Fitting an antibody to a mixed surface on a UPF0102 protein

A surface that mixes greasy and charged side chains asks two things of a binder: cover the hydrocarbon, and leave the polar groups with either water or a partner. The site on UPF0102 protein A2Y40_02925, from unclassified Candidatus Margulisiibacteriota, is such a surface, with isoleucine and leucine lying among glutamate, glutamine and arginine. Nothing here is measured; the structures and outcomes are all computed predictions.

The target sequence: MTTISKNIGDSGELLASQYLTEKSYIIRETNYHSKYGEIDLIAQDADTLVFVEVKNYSKSNYISLYNAISKHKQQKIIRTAKKYLLDKQIADMPSRFDVVLFEEGHFIEHIEGAFFI

The starting binder, an antibody Fv: VH: EVKLVESGGGLVQPGGSLKLSCAASGITFSWYAMSWVRQTPEKRLEWVAYISDDGSKTYYPDTVKGRFTISRDNAKNSLYLQMSSLRSEDTAMYYCARLQLLLPDVYTMDVWGAGTTVTVSS VL: DIQMTQSPSSLSASLGGKVTITCKASQDLLKLLAWYQHKPGKGPRLLIQYASSLQPDIPSRFTGSGSGRDYSFSISNLEPEDIAIYYCLQATIPLTFGGGTQLEIK

Modelled complex:
């Protein structure tokens, strides 16, 4: 018997998945893991493959909401994305890396192309 | 122009076997998990099988587990349902459906075929 | 498995009217619920997902709402084309449907 996890209900991934599908993105993967790291969501915006980092912050109204993802974390995401492309044998598809921001479950911003390879 | 077309339905005796097929077109089939869903004569919808995009994962409800096998051939853009040990309660319209991923193990079915009828009767 | 109780099982309403169908789940769905329309000779049609997110080609007179275990689906300004069976789906594997509601227009 499968029970819906309460952690999913509180996670930014549920919020981001709903936001992206309402924008007509197709969700391709959730919580994709590799030995290098993980990606919160992999989606498709028309013919573009989008690797998404989701941030959901507490009510502190924390200025770091807009801080860039560290170079170290960016490299982990990039390496995991490359593994995904190899595993799915995707060779000829534009891609980009996005960030979707929430605060206390409320949408703040969707930053398209937040970083590059 | 996404299209799913089921075939292989028919009349079969209890204890018999039948294999359903679903041909997909207008999509990159290997990108999508797929399901079979049936509508009973009483108009209930029942999910009967799931297969992941690469075919590595399958799930069945207890009502058909051990009797039905879902499979796919991504090179042929085809989905299959092998049904064995058929019972009268398996009589239904069988639909092929494309799954839209929302969250881990969470899906809706956004594209459906028109169905193929299976009748299990003496 | 999550049990879905859909009511009513059948409904009759006038053109231009409004109807409401409900689904109750055996546990919190976290709004992971969809609504389908099914007409004879066709496959079911996805209308709403995430309890309230309308699919792009679906008219705004179809609405969904709810949270937790309790969900509602409404059709306003009923048209003859709305004659169908409507189903809720809880979207977590193993997938389960409500029992369906046959809508008639009198």
């Amino acid at each position: 018997m499968t029970t819906i996890s309460k952690n999913i209900g509180d996670s930014g991934e549920l919020l981001a998945s709903q936001y992206l599908t309402e924008k007509s993105y197709i969700i391709r993967e959730t919580n994709y893991h590799s030995k290098y790291g993980e990606i919160d969501l992999i989606a498709q915006d028309a013919d573009t493959l989008v690797f998404v980092e989701v941030k959901n912050y507490s009510k502190s109204n924390y200025i770091s909401l807009y801080n860039a993802i560290s170079k170290h974390k960016q490299q982990k995401i990039i390496r995991t994305a490359k593994k995904y492309l190899l595993d799915k044998q995707i060779a000829d598809m534009p891609s980009r890396f996005d960030v979707v921001l929430f605060e206390e479950g409320h949408f703040i911003e969707h930053i398209e192309g937040a970083f590059f390879i | 122009e996404v299209k799913l077309v089921e075939s292989g339905g028919g009349l079969v005796q209890p204890g018999g076997s039948l294999k359903l097929s679903c041909a997909a077109s207008g999509i990159t089939f290997s990108w999508y998990a797929m399901s079979w869903v049936r509508q009973t004569p009483e108009k209930r919808l029942e999910w009967v099988a799931y297969i992941s995009d690469d075919g590595s994962k399958t799930y069945y409800p207890d009502t058909v587990k051990g009797r039905f096998t879902i499979s796919r051939d991504n090179a042929k853009n085809s989905l299959y349902l092998q049904m064995s040990s058929l019972r009268s309660e398996d009589t239904a319209m069988y639909y092929c459906a494309r799954l839209q991923l929302l969250l881990p193990d969470v899906y809706t079915m956004d594209v459906w075929g028109a169905g193929t009828t299976v009748t299990v009767s003496s | 498995d999550i049990q879905m109780t859909q009511s009513p099982s059948s409904l009759s309403a006038s053109l231009g009217g409004k109807v409401t169908i409900t689904c109750k789940a055996s546990q919190d769905l976290l709004k992971l619920l969809a609504w389908y329309q099914h007409k004879p000779g066709k496959g079911p049609r996805l209308l709403i997902q995430y309890a309230s997110s309308l699919q792009p080609d679906i008219p705004s007179r179809f609405t969904g709402s709810g949270s937790g275990r309790d969900y509602s689906f409404s059709i306003s300004n009923l048209e003859p084309e709305d004659i169908a069976i409507y189903y809720c789906l809880q979207a977590t594997i193993p997938l389960t449907f409500g029992g369906g509601t046959q809508l008639e227009i009198k």

Numbering runs sequentially along each chain, and binder residues are marked heavy or light. Each design adds a mutation to the template, the best design so far, and only an improvement is carried forward.

Would you expect heavy glutamine 100 to glutamate to loosen the binder's hold? Yes, the predicted hold loosens greatly. This CDR-H3 glutamine only grazes target Ile26 and Ile27, and with glutamate the binder cannot be placed reliably. A charge beside hydrophobic residues may be costly, but such faint contacts do not settle the cause.

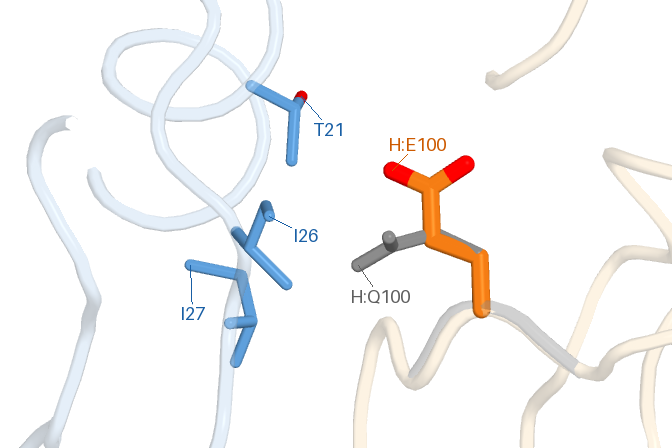
Heavy glutamine 100 (gray) to glutamate (orange), with target Thr21, Ile26 and Ile27 in blue. In every panel, a dashed line is a polar contact in that particular model; some don't hold up in repeat predictions, and the text doesn't count them.

Assume heavy tryptophan 31 to aspartate is introduced. Is binding predicted to drop? Yes, steeply. The CDR-H1 tryptophan rests against target Arg28, Gln44 and Met93, while the aspartate design has no dependable docked arrangement. Aspartate could in principle pair with arginine, but a broad ring seems to suit this patch better.

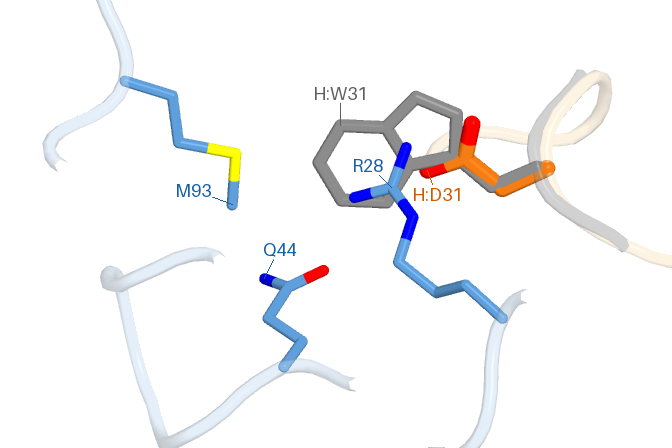
Heavy tryptophan 31 to aspartate, with target Arg28, Gln44 and Met93.

Is complex formation favored or disfavored by light tyrosine 50 to serine? Strongly disfavored, in the prediction. This CDR-L2 tyrosine lies against Leu14 and Gln18 on a target helix, hydrogen bonding to Ser17 and the Gln18 backbone. Serine makes no lasting contact, probably for lack of reach, and light Ser53 also loses its bond to target Gln18.

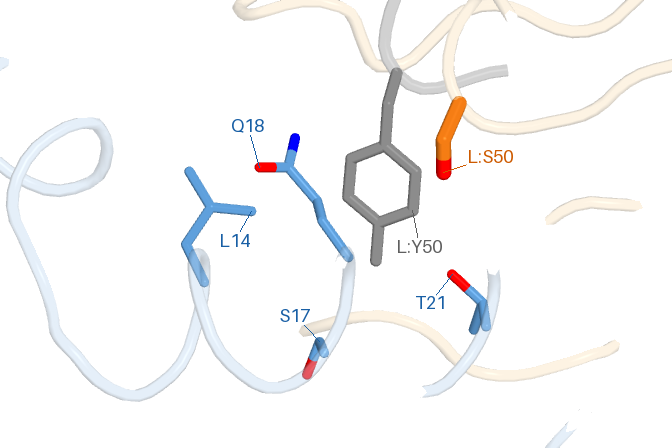
Light tyrosine 50 to serine, with target Leu14, Ser17, Gln18 and Thr21.

Does heavy aspartate 53 to serine make a weaker binder? Yes, it is predicted to be weaker. The CDR-H2 aspartate forms a salt bridge with target Lys88 while sitting near the like charge of target Glu29. Serine engages neither, which suggests that the attraction is worth more than the repulsion costs.

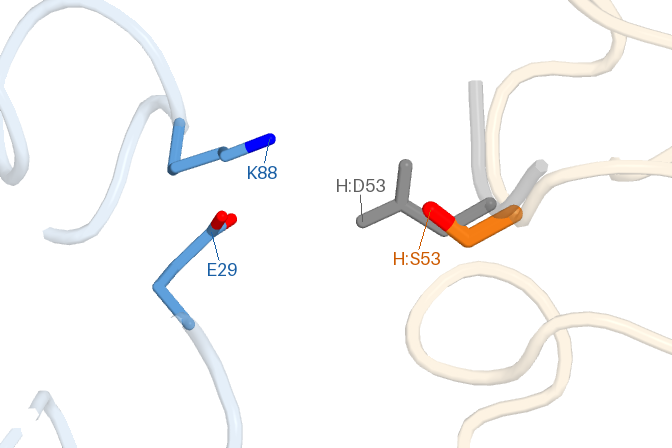
Heavy aspartate 53 to serine, with target Glu29 and Lys88.

Would you expect light tyrosine 50 to asparagine to loosen the hold? Yes, the modelled hold loosens. Asparagine trades the tyrosine's contacts for a hydrogen bond to target Thr21. Light Ser53 loses its bond to target Gln18 and its close fit against Glu22, and light Leu30 leaves target Ile4. A small polar group apparently cannot replace the ring.

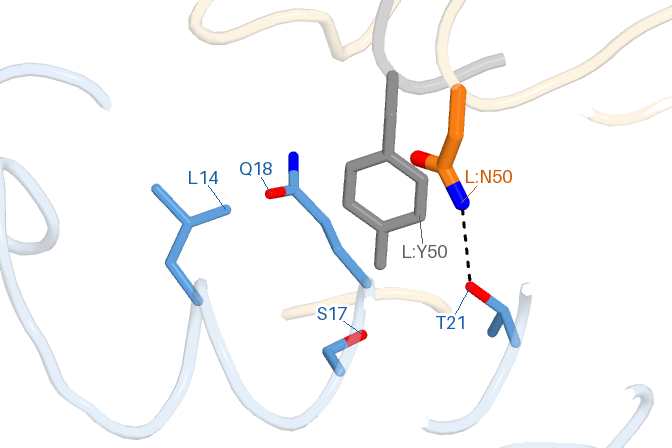
Light tyrosine 50 to asparagine, with target Leu14, Ser17, Gln18 and Thr21.

Suppose the mutation is light tyrosine 50 to lysine. Is binding predicted to drop? Yes, sharply. No trustworthy complex emerges, so there are no new contacts to read. Lysine has length but no flat face, and its result, alongside those of serine and asparagine, suggests that the target helix prefers an aromatic partner.

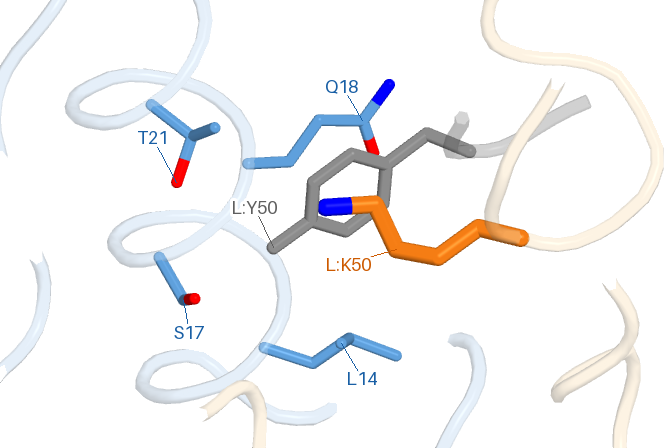
Light tyrosine 50 to lysine, with target Leu14, Ser17, Gln18 and Thr21.

Does light leucine 30 to methionine favor or disfavor the complex? Neither; predicted binding is about the same. The CDR-L1 leucine touches target Ile4 and Gly9, whereas methionine touches Lys6 and Gly9. This looks like an even trade between similar hydrophobic side chains, and the template keeps leucine.

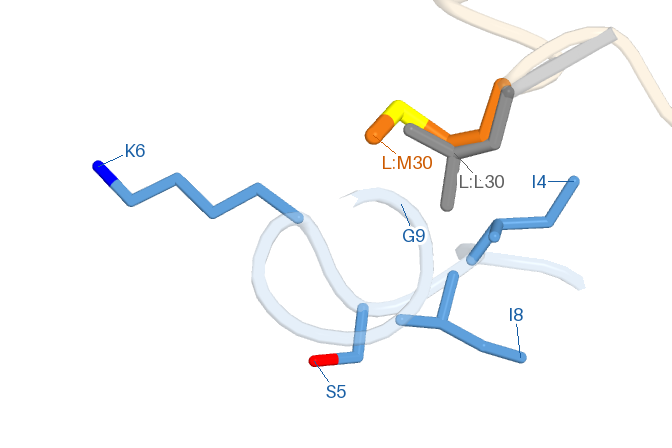
Light leucine 30 to methionine, with target Ile4, Lys6 and Gly9.

Might heavy leucine 103 to glutamine weaken the binder? Yes, computed binding is weaker. This CDR-H3 position shifts from target Glu13 and Leu14 to Ile8 and Leu14, and light Tyr50 loses its bond to the target Gln18 backbone. A polar amide is probably a poor match for these greasy neighbors.

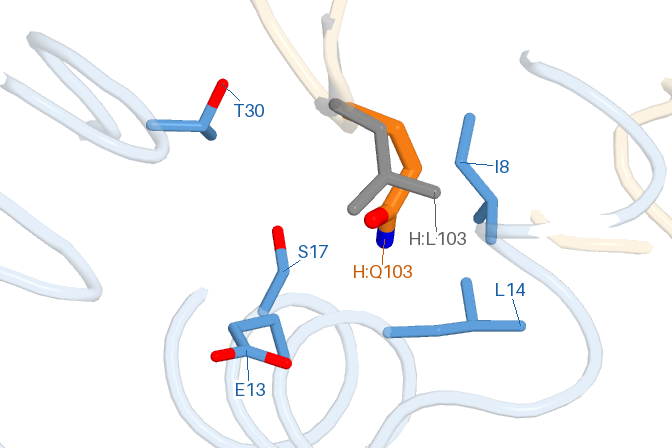
Heavy leucine 103 to glutamine, with target Ile8, Glu13 and Leu14.

Would you expect light threonine 92 to arginine to loosen the hold? No, the predicted hold is essentially unchanged. Either side chain at this CDR-L3 position leans on target Ile4, arginine presumably through its hydrocarbon stem. Light Leu30 loses contact with Ile4, and light Tyr50 its bond to the target Gln18 backbone, at no evident net cost. Threonine stays.

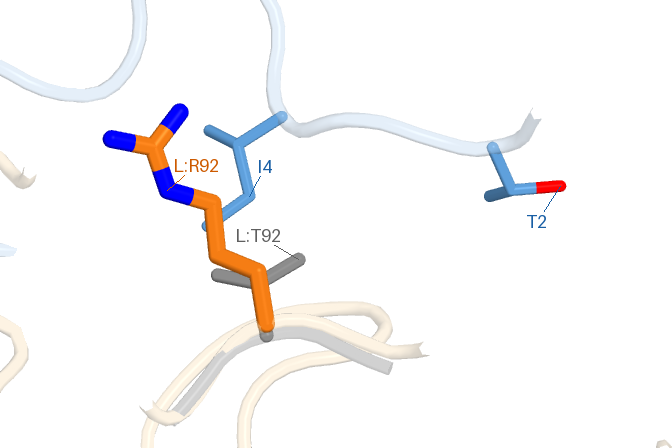
Light threonine 92 to arginine, with target Thr2 and Ile4.

Assume light proline 94 to glycine is introduced. Is binding predicted to fall? Yes, a long way. The proline has no persistent contact with the target, yet the glycine design finds no convincing placement. Contacts do not explain this; perhaps rigid proline holds CDR-L3 in a shape that flexible glycine cannot maintain.

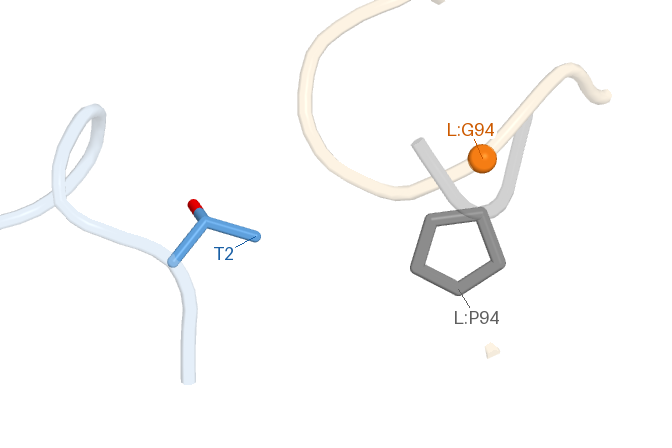
Light proline 94 to glycine, with target Thr2.

Is complex formation favored or disfavored by heavy leucine 103 to phenylalanine? Favored, by prediction, and this design becomes the template. Phenylalanine keeps the contacts with target Glu13 and Leu14 and adds Ile8, which light Leu30 now reaches too. Light Tyr50 gives up its contact with target Leu14 and its bonds to Ser17 and the Gln18 backbone, so the wider hydrophobic cover appears to outweigh those losses.

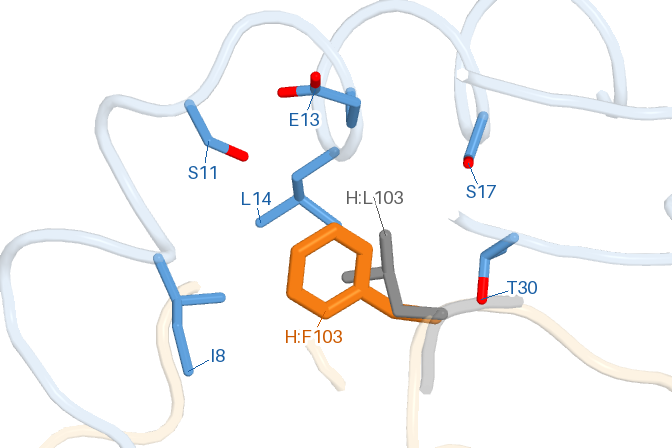
Heavy leucine 103 to phenylalanine, with target Ile8, Glu13 and Leu14.

Does light leucine 30 to serine make a weaker binder? Not weaker, just about equivalent in the prediction. Leucine sits against target Ile4, Ile8 and Gly9, while serine merely brushes Ile8, Gly9 and Leu14. Light Tyr50 regains target Leu14, which may compensate. The template retains leucine.

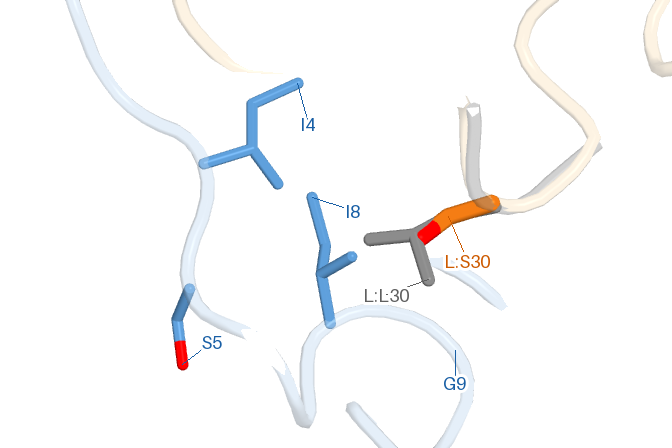
Light leucine 30 to serine, with target Ile4, Ile8 and Gly9.

Would you expect light serine 53 to threonine to loosen the hold? Yes, it is predicted to loosen. The CDR-L2 serine hydrogen bonds to target Gln18 and Glu22. Threonine still touches and bonds to Glu22 but misses Gln18, possibly because its extra methyl restricts where the hydroxyl can point.

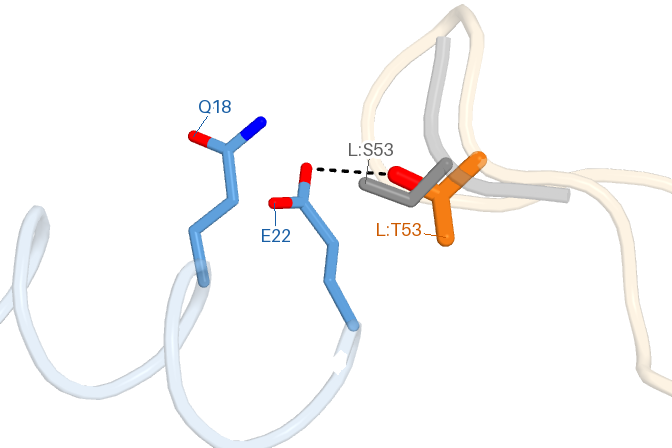
Light serine 53 to threonine, with target Gln18 and Glu22.

Suppose the mutation is heavy proline 104 to arginine. Is binding predicted to drop? No, it is predicted to rise, and the arginine joins heavy Phe103 in the template. Where this CDR-H3 proline rests on target Thr30, arginine makes a backbone hydrogen bond to Thr30 and lies against Ile8. Replacing proline frees a backbone amide, and the gain may reflect that and the longer reach, since no salt bridge appears.

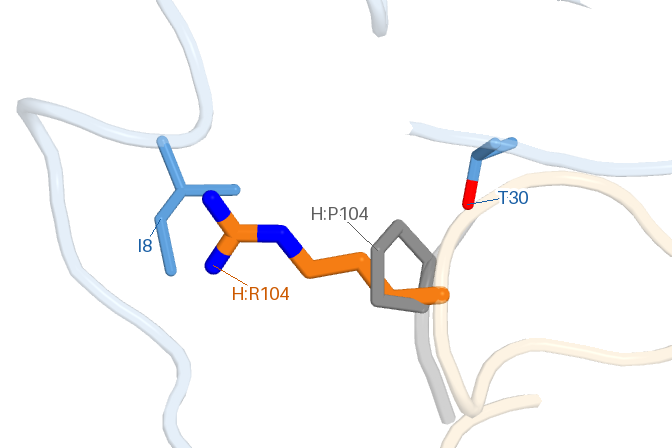
Heavy proline 104 to arginine, with target Ile8 and Thr30.

Does light aspartate 28 to asparagine favor or disfavor the complex? Neither; modelled binding stays roughly level. The CDR-L1 aspartate skims target Ile4 and Lys6, and asparagine skims only Ile4. Charge seems to matter little at this edge, and the mutation is not carried forward.

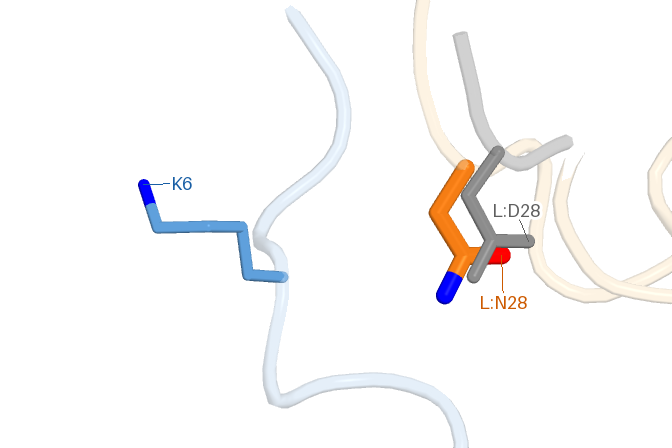
Light aspartate 28 to asparagine, with target Lys6.

Might heavy leucine 101 to asparagine weaken the binder? Yes, it is predicted to be far weaker. The CDR-H3 leucine spans Ile27 and Glu29 on a target strand. Asparagine keeps only Ile27, and heavy Tyr32 loses a hydrogen bond to target Arg28. The leucine's nonpolar bulk may help seat both heavy loops against the strand.

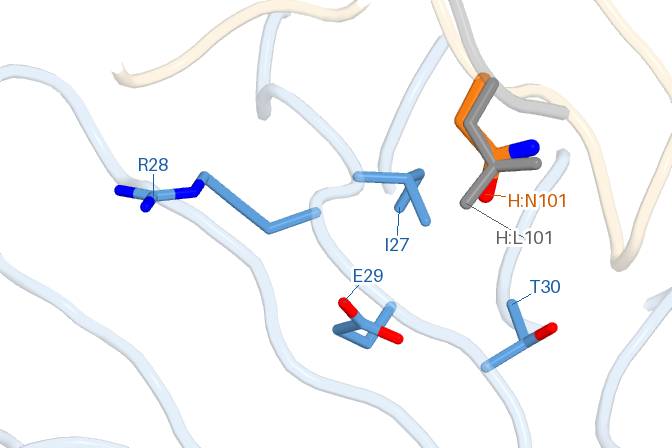
Heavy leucine 101 to asparagine, with target Ile27, Arg28 and Glu29.

Would you expect heavy phenylalanine 103 to asparagine to loosen the hold? Yes, the computed hold loosens. Asparagine retains target Ile8 but loses Glu13 and Leu14, and a new contact between light Leu32 and Ile8 does not make up the difference. As with glutamine, an amide seems a poor substitute for hydrophobic bulk here.

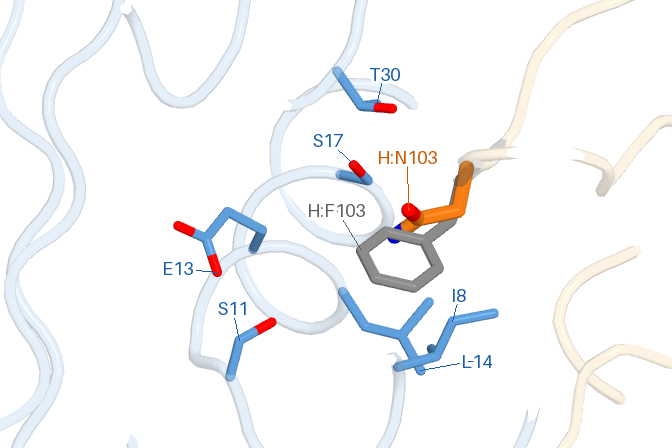
Heavy phenylalanine 103 to asparagine, with target Ile8, Glu13 and Leu14.

The best design overall combines heavy leucine 103 to phenylalanine with heavy proline 104 to arginine. It is predicted to bind far better than the starting antibody, and its interface is modelled with confidence.

Its sequence: VH: EVKLVESGGGLVQPGGSLKLSCAASGITFSWYAMSWVRQTPEKRLEWVAYISDDGSKTYYPDTVKGRFTISRDNAKNSLYLQMSSLRSEDTAMYYCARLQLLFRDVYTMDVWGAGTTVTVSS VL: DIQMTQSPSSLSASLGGKVTITCKASQDLLKLLAWYQHKPGKGPRLLIQYASSLQPDIPSRFTGSGSGRDYSFSISNLEPEDIAIYYCLQATIPLTFGGGTQLEIK

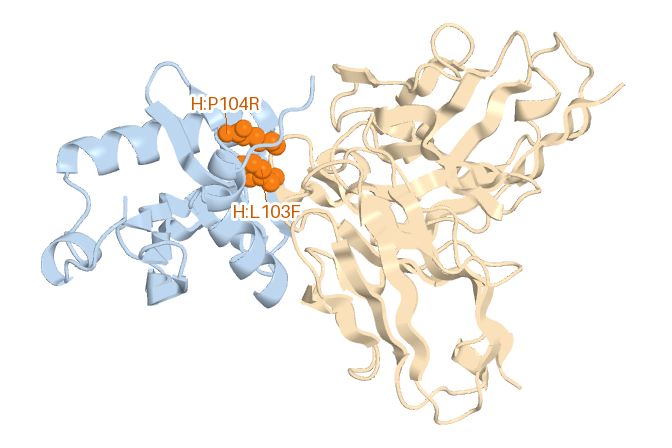
The whole final complex, with the target pale blue, the binder pale orange and the mutated side chains as orange spheres.

What does this target want from a binder? The predictions favor hydrophobic cover from CDR-H3: leucine at heavy 101 against target Ile27 and Glu29, and phenylalanine at heavy 103 across Ile8, Glu13 and Leu14. At heavy 104 they prefer arginine, with its reach to target Ile8 and backbone bond to Thr30, over proline. They also favor aromatic rings at heavy 31, against target Arg28 and Met93, and at light 50, along the helix bearing Gln18.

Among polar contacts, the predictions favor aspartate at heavy 53 for target Lys88 and a small, unbranched serine at light 53 for target Glu22. Light 28, 30 and 92 tolerate the mutations tried without gaining from them. The changes to avoid are swapping the central hydrophobic or aromatic residues for polar or charged ones, putting a negative charge at heavy 100, and replacing light Pro94 with glycine. Those last two show that a residue can matter greatly to predicted binding while making little or no contact with the target.